User: The target is a PEP-CTERM sorting domain-containing protein from Phycisphaerae.

Target sequence: MNKFFTACSALLCATGAQAAIIDTYQVGTGLNTSTVQVDFQNGNGYLFEVSWQGAGTTGWDLMVTIADEIDGFDLDFSTSEWGVFLMGITAFDDNDWGTGAGWQDGIEDYWHYWTSDSMGDPWVSSMVGVDSRLVSDGSMDGWVFMSPDAPQLVPAPGAIALLAIGFAARRRRR

Starting minibinder: ESFFRRLVRRALESPGFSFQRLQLLLQNVKDGTPEERREFAELLKEVLKSDDARASASSGDGRKFREILRSLFEKLKADQ

Structure prediction before any mutation:
Amino acid sequence: MNKFFTACSALLCATGAQAAIIDTYQVGTGLNTSTVQVDFQNGNGYLFEVSWQGAGTTGWDLMVTIADEIDGFDLDFSTSEWGVFLMGITAFDDNDWGTGAGWQDGIEDYWHYWTSDSMGDPWVSSMVGVDSRLVSDGSMDGWVFMSPDAPQLVPAPGAIALLAIGFAARRRRR
Amino acid sequence: ESFFRRLVRRALESPGFSFQRLQLLLQNVKDGTPEERREFAELLKEVLKSDDARASASSGDGRKFREILRSLFEKLKADQ
Repeated sequence: MNKFFTACSALLCATGAQAAIIDTYQVGTGLNTSTVQVDFQNGNGYLFEVSWQGAGTTGWDLMVTIADEIDGFDLDFSTSEWGVFLMGITAFDDNDWGTGAGWQDGIEDYWHYWTSDSMGDPWVSSMVGVDSRLVSDGSMDGWVFMSPDAPQLVPAPGAIALLAIGFAARRRRR
Repeated sequence: ESFFRRLVRRALESPGFSFQRLQLLLQNVKDGTPEERREFAELLKEVLKSDDARASASSGDGRKFREILRSLFEKLKADQ
């Protein structure tokens, strides 16, 4: 009993120190679906399942769809010959804004853009702007403020159940 | 090695590289002194010749990245 409680406390502390997805939304219309994940500096993550259609749909089109359909989701961006630079994302009470002003001091205070072509594929740092990223059915876009790490892992419902099964199996093996 | 050379190398070799980091670099170079912009143009020329840039050009996203760097180089060169 005591060893299991200690292990549970350590696991809970570890998971509590990591970011968590706090809400999931569904927006848009169309035959294709892509996921946009937004991880704020405080560890709060948001998932947006965006339905779309039409060849040439971009990651920026997904972001605009979210902002148009969800009150409280706002974007602060600029446009240049190099494309859209996304400076700020607001999701309800969460807001992070940055232009990388601290980069000379090693502070990555800006939104990092990540992509994946399919659920289960590893995240890769985008080599193109959000307005040039073409999306495909099942693709994922990820935004992480400040951290150079990939978007946080999203536990599948089966992954949570697997951890619970492992814990129960360990107790049965006594 | 100049500050701009280190910055470009970090952008290309960083495990957390993001295109938005390149946009920030471009904005800082655009606001720099003529000497700083000249140094950056020479660094881009060297990067575009490197084997790493040629290897990255074999992918679709790598090809777009290389095209963006070349476009910047030509623009900086024209401004000199």

Model: All structures and binding effects discussed here are computed predictions, not measurements.

User: The first round is L7V+S18D+Q23L. In the binder, Leu7 in helix 1 touches target Trp103, loop residue Ser18 hydrogen-bonds to the target's Tyr113 backbone, and Gln23 in helix 2 bonds to the target's Trp82 and Val84 backbones beside Phe85. What's this likely to do to binding?

Model: Likely nothing, so the starting design stays. Val7 and Asp18 preserve those interactions, while Leu23 trades hydrogen bonds for nonpolar contact with target Trp82 and Phe85. Binder Phe17 loses its backbone bond to target Ser125. Gains and losses may cancel.

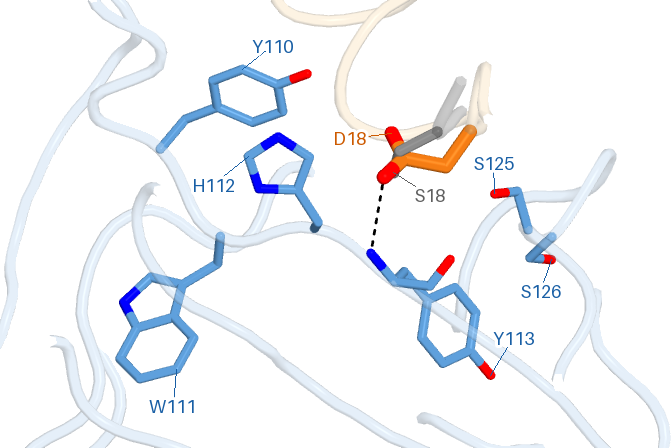
S18D near target His112, Tyr113 and Ser125, with the old side chain gray, the new one orange and the target's residues blue. In every panel, a dashed line is a polar contact in that particular model; the text follows the consensus of the predictions, so the two can differ.

User: Binder Arg10, in helix 1, has no lasting target contact. Could R10K cost the binder some of its grip?

Model: No, the predicted grip stays about as before, and the replacement is dropped. Lys10 keeps the positive charge and likewise finds no steady partner.

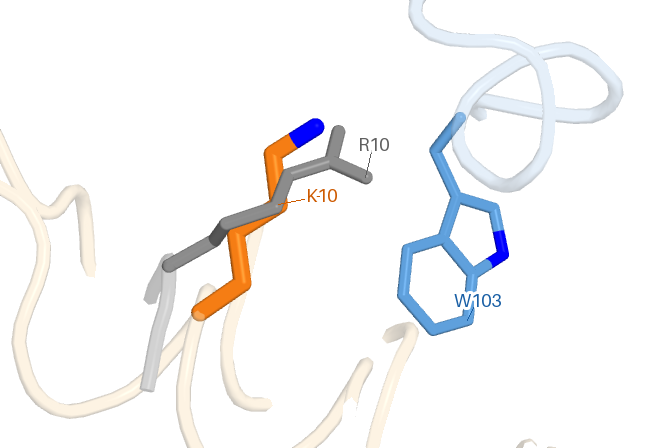
R10K with target Trp103.

User: Back at binder Gln23, with its bonds to the target's Trp82 and Val84 backbones: gain, loss or no change from Q23M?

Model: A predicted gain, making this the best design so far. Met23 gives up those bonds but still lies against target Phe85. Binder Phe19 now reaches target Trp82 and Gly83, and binder Ser71 hydrogen-bonds to Trp82. A flexible nonpolar side chain may help the binder settle against this aromatic patch.

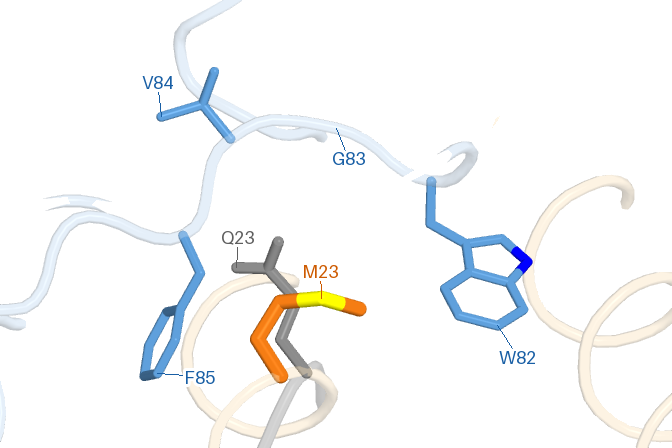
Q23M beside target Trp82, Gly83, Val84 and Phe85.

User: Binder Phe3, early in helix 1, now touches target Gln104. Is the F3A variant a weaker or stronger partner?

Model: Stronger, the modelling suggests, so it is carried forward. Ala3 makes no steady contact, but neighboring Phe4 now meets target Trp103. Removing one bulky ring may give the next a better approach.

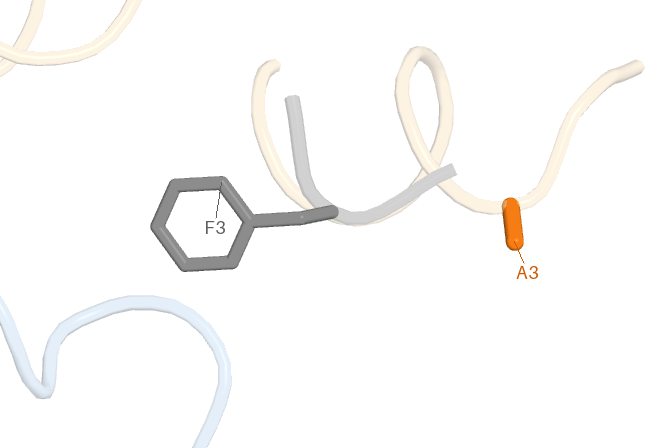
F3A, with the old binder overlaid on the new pose and no target residue close enough to draw.

User: In this design, binder Ser18 only grazes target Ser125 and Ser126. Would S18G make the binder better?

Model: Probably, yes: predicted binding improves, and Gly18 stays. It makes little contact itself, but binder Phe17 regains its backbone bond to target Ser125 and touches Met127, while binder Gln20 meets target Trp111. Glycine's backbone freedom plausibly lets the loop fit more closely.

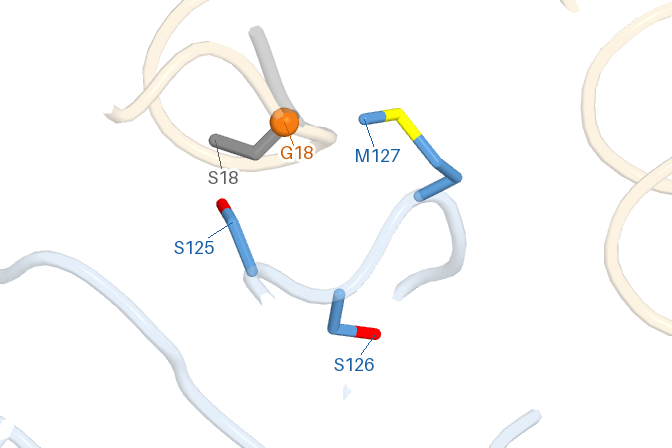
S18G near target Ser125, Ser126 and Met127.

User: In binder helix 2, Arg21 forms a salt bridge with target Glu108 and a hydrogen bond with Tyr110, while Leu24 sits among target Gly100, Trp103 and Tyr110. Binder Asp61, in helix 4, touches target Val128. What's R21Q+L24H+D61F likely to do to binding?

Model: Likely diminish it greatly, so none is kept. Gln21 bonds to target His112 but loses the salt bridge. His24 puts a polar ring into a largely aromatic pocket, and Phe61 shifts to target Met127. The lost charge pair is a suspect, though any of the three could contribute.

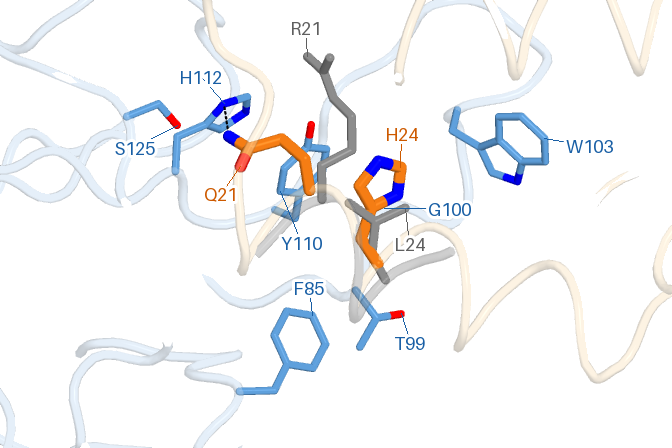
L24H and R21Q among target Phe85, Trp103, Tyr110 and His112.

User: Binder Arg21 pairs with target Glu108, Asn28 in helix 2 touches target Trp103, and Lys64 in helix 4 meets target Val128 and Ser132. Could R21D+N28Q+K64I cost some grip?

Model: Yes, the modelled grip loosens, and the set is discarded. Asp21 still bonds to target Tyr110 but cannot pair with Glu108. Gln28 leaves Trp103 for the target's Gly100 backbone, and Ile64 retains only Val128. This round cannot separate their effects.

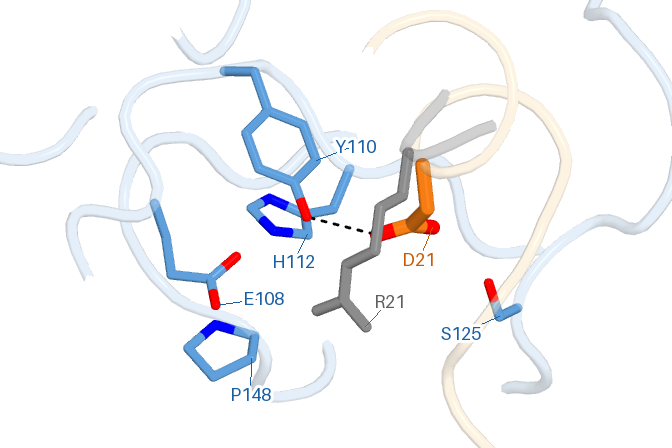
R21D near target Glu108, Tyr110 and His112.

User: Take that replacement of binder Arg21, the partner of target Glu108 and Tyr110, on its own. Gain, loss or no change from R21D?

Model: A predicted loss, so Arg21 stays. Aspartate keeps a hydrogen bond to Tyr110, but the salt bridge disappears, as do binder Phe17's contacts with target Ser125 and Met127. A long, positive side chain appears to suit this acidic spot better than a short, negative one.

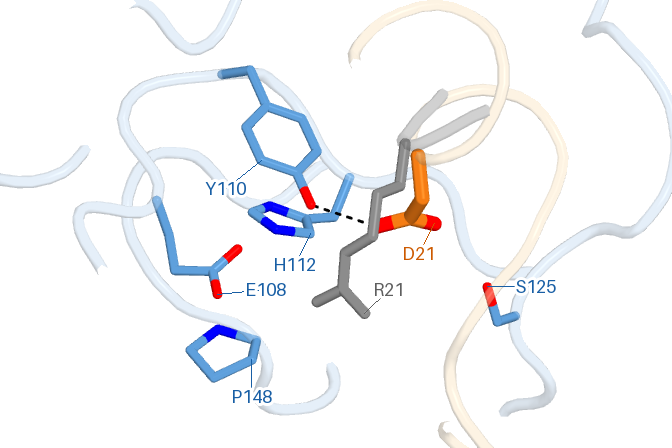
R21D alone, with target Glu108, Tyr110 and His112.

User: Binder Phe19, at the start of helix 2, spans target Trp82, Gly83 and Met127 through Gly129, and bonds backbone to backbone with Ser126. Is F19I a weaker or stronger partner?

Model: Much weaker, it appears from the prediction, and Phe19 stays. Ile19 holds the Ser126 to Gly129 side but no longer reaches Trp82 or Gly83, and binder Ser71 loses its bond to Trp82. The shorter, branched side chain probably cannot bridge both sides as the ring does.

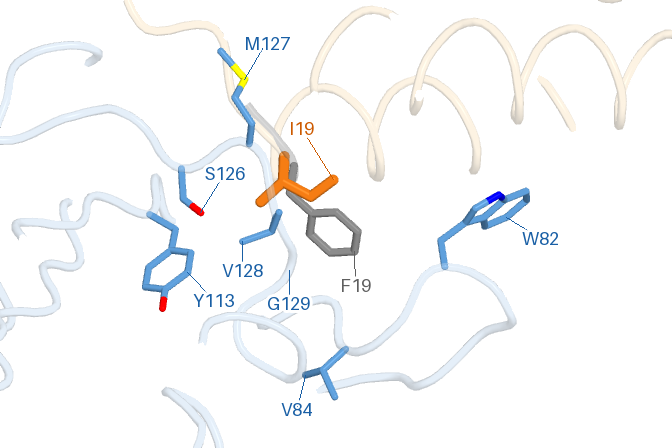
F19I between target Trp82, Val84 and the Ser126 to Gly129 stretch.

User: Binder loop residues Gly16 and Phe17 both make backbone bonds to target Ser125, and Phe17 touches Met127. Binder Leu24 lies by target Gly100, Trp103 and Tyr110. Would G16W+F17Y+L24S make the binder better?

Model: Probably not; it looks worse in the model and is set aside. Trp16 exchanges its bond for contact with target Trp114, and Tyr17 loses Met127. Ser24 hydrogen-bonds to target Trp103 and the Thr99 backbone, which may not repay leucine's lost bulk, though the loop changes could matter as much.

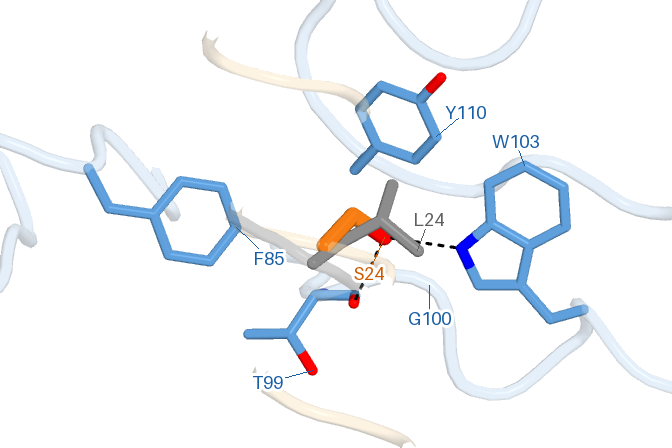
L24S among target Thr99, Gly100, Trp103 and Tyr110.

User: Binder Leu7 rests against target Trp103 and Gln104. What's L7K likely to do to binding?

Model: Likely nothing, so Leu7 remains. Lys7 gives up Trp103 but hydrogen-bonds to Gln104, apparently an even trade.

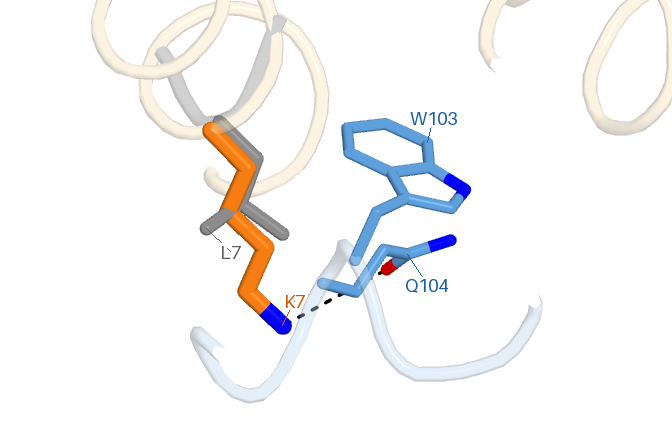
L7K beside target Trp103 and Gln104.

User: Binder Leu25, in helix 2, also touches target Trp103. Could L25M cost some grip?

Model: No, the expected grip is about the same, and the replacement is not adopted. Met25 offers Trp103 a similar nonpolar surface. Binder Ala11 gains contact with that ring as Phe4 and Val8 lose it.

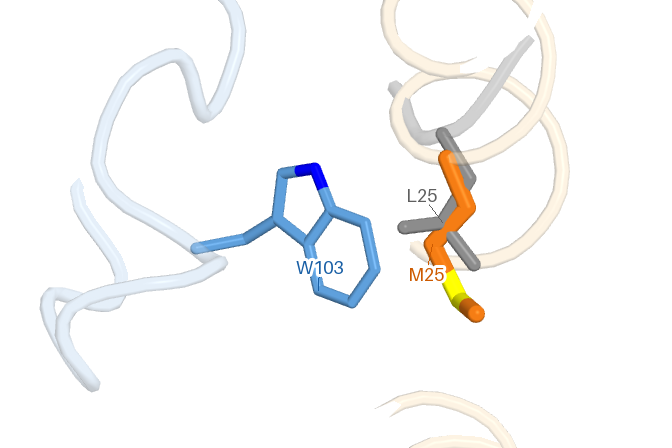
L25M against target Trp103.

User: Binder Phe19 bridges target Trp82 and the Met127 loop, Leu25 touches target Trp103, and Leu26, also in helix 2, touches Trp82. Gain, loss or no change from F19Y+L25M+L26A?

Model: A computed gain, and all three enter the best design so far. Tyr19 keeps the ring's contacts and adds hydrogen bonds to the target's Gly83 and Val84 backbones. Met25 stays against Trp103, Ala26 loses contact, and binder Asn28 now bonds to target Trp103 and Gln104. Tyrosine's hydroxyl is an attractive explanation, since L25M alone changes little, but L26A or the combination could be responsible.

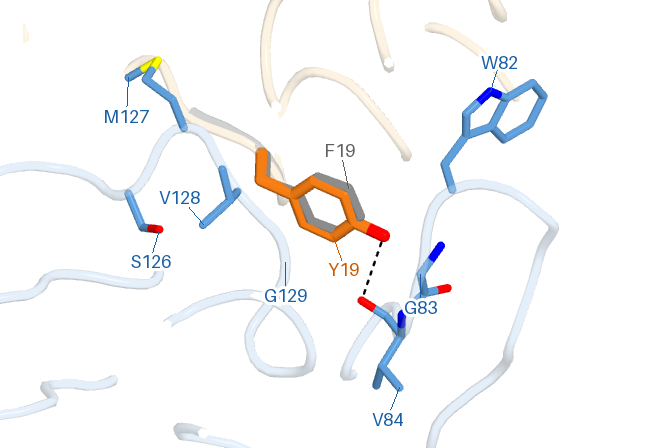
F19Y with target Trp82, Gly83, Val84 and Ser126 through Gly129.

User: Binder Leu7 touches target Trp103 and Gln104, Arg21 pairs with target Glu108, and Asp79, late in helix 4, has no steady partner. Is L7F+R21D+D79Q a weaker or stronger partner?

Model: Far weaker by prediction, so it is dropped. Phe7 keeps only Trp103, Gln79 stays out of contact, and Asp21 puts a negative charge close to Glu108. Repulsion fits the earlier R21D result, though it may not explain the whole decline.

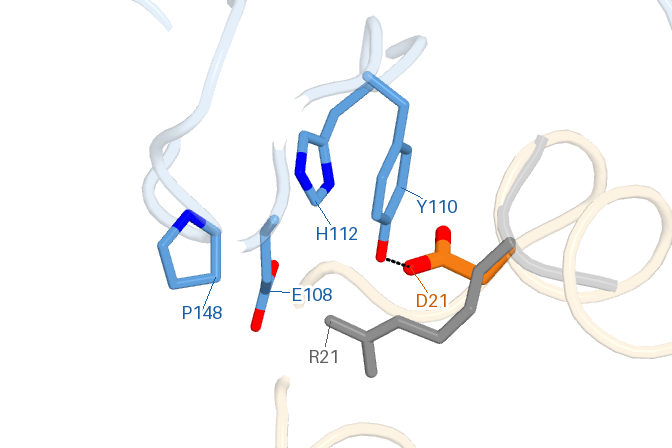
R21D close to target Glu108, Tyr110 and His112.

User: Binder Leu72, in helix 4, leans on target Trp82. Would L72F make the binder better?

Model: Probably not; the prediction is much worse, and Leu72 stays. Phe72 still touches Trp82, but binder Tyr19 loses its packing against target Gly83, and Asn28 loses its bonds to target Trp103 and Gln104. The larger ring may shift the binder, although the contacts do not fully explain so large a drop.

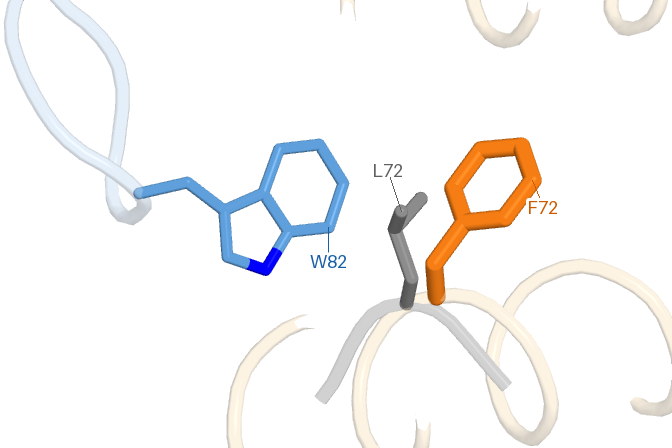
L72F against target Trp82.

User: Binder Leu24 now nestles among target Phe85, Gly100, Trp103 and Tyr110, Gln27 in the same helix has no lasting contact, and Leu72 meets target Trp82. What's L24A+Q27E+L72V likely to do to binding?

Model: Likely diminish it, so these are not kept. Ala24 reaches only Tyr110, Glu27 just brushes target Thr99, and Val72 still touches Trp82. An underfilled pocket at position 24 is a plausible cause, but no variant isolates it.

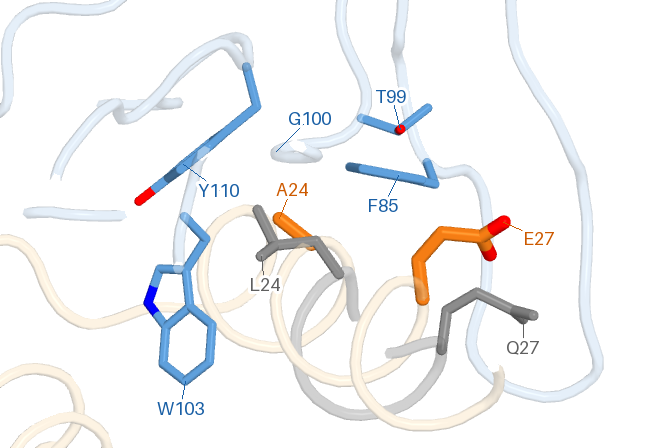
L24A and Q27E near target Phe85, Thr99, Trp103 and Tyr110.

User: Which design is best overall?

Model: The one carrying F3A+S18G+F19Y+Q23M+L25M+L26A. It is predicted to bind far better than the starting design, with a confidently modelled interface.

Final sequence: ESAFRRLVRRALESPGFGYQRLMLMAQNVKDGTPEERREFAELLKEVLKSDDARASASSGDGRKFREILRSLFEKLKADQ

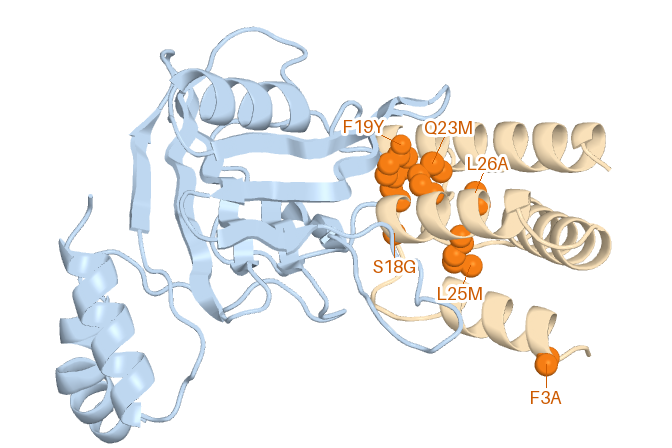
The whole final complex, with the target pale blue, the binder pale orange and side chains that differ from the start as orange spheres.

User: What does this target want from a binder?

Model: The predictions favor an interface centered on binder helix 2. Position 19 needs an aromatic ring spanning target Trp82 and the Met127 loop, with tyrosine also able to bond to the target backbone. Position 21 favors arginine opposite target Glu108, and position 23 methionine against Trp82 and Phe85. Leucine at 24 fills the pocket by target Trp103 and Tyr110, though its alternatives appear only in combinations. Gln20, never varied, bonds to the target's Leu86 and Trp111 backbones.

Around that core, the predictions favor glycine at binder position 18, alanine at 3, and leucine at 72 against target Trp82, while positions 7, 10 and 25 tolerate some change. They argue against aspartate at 21, isoleucine at 19, phenylalanine at 72 and, less certainly, small or polar residues at 24.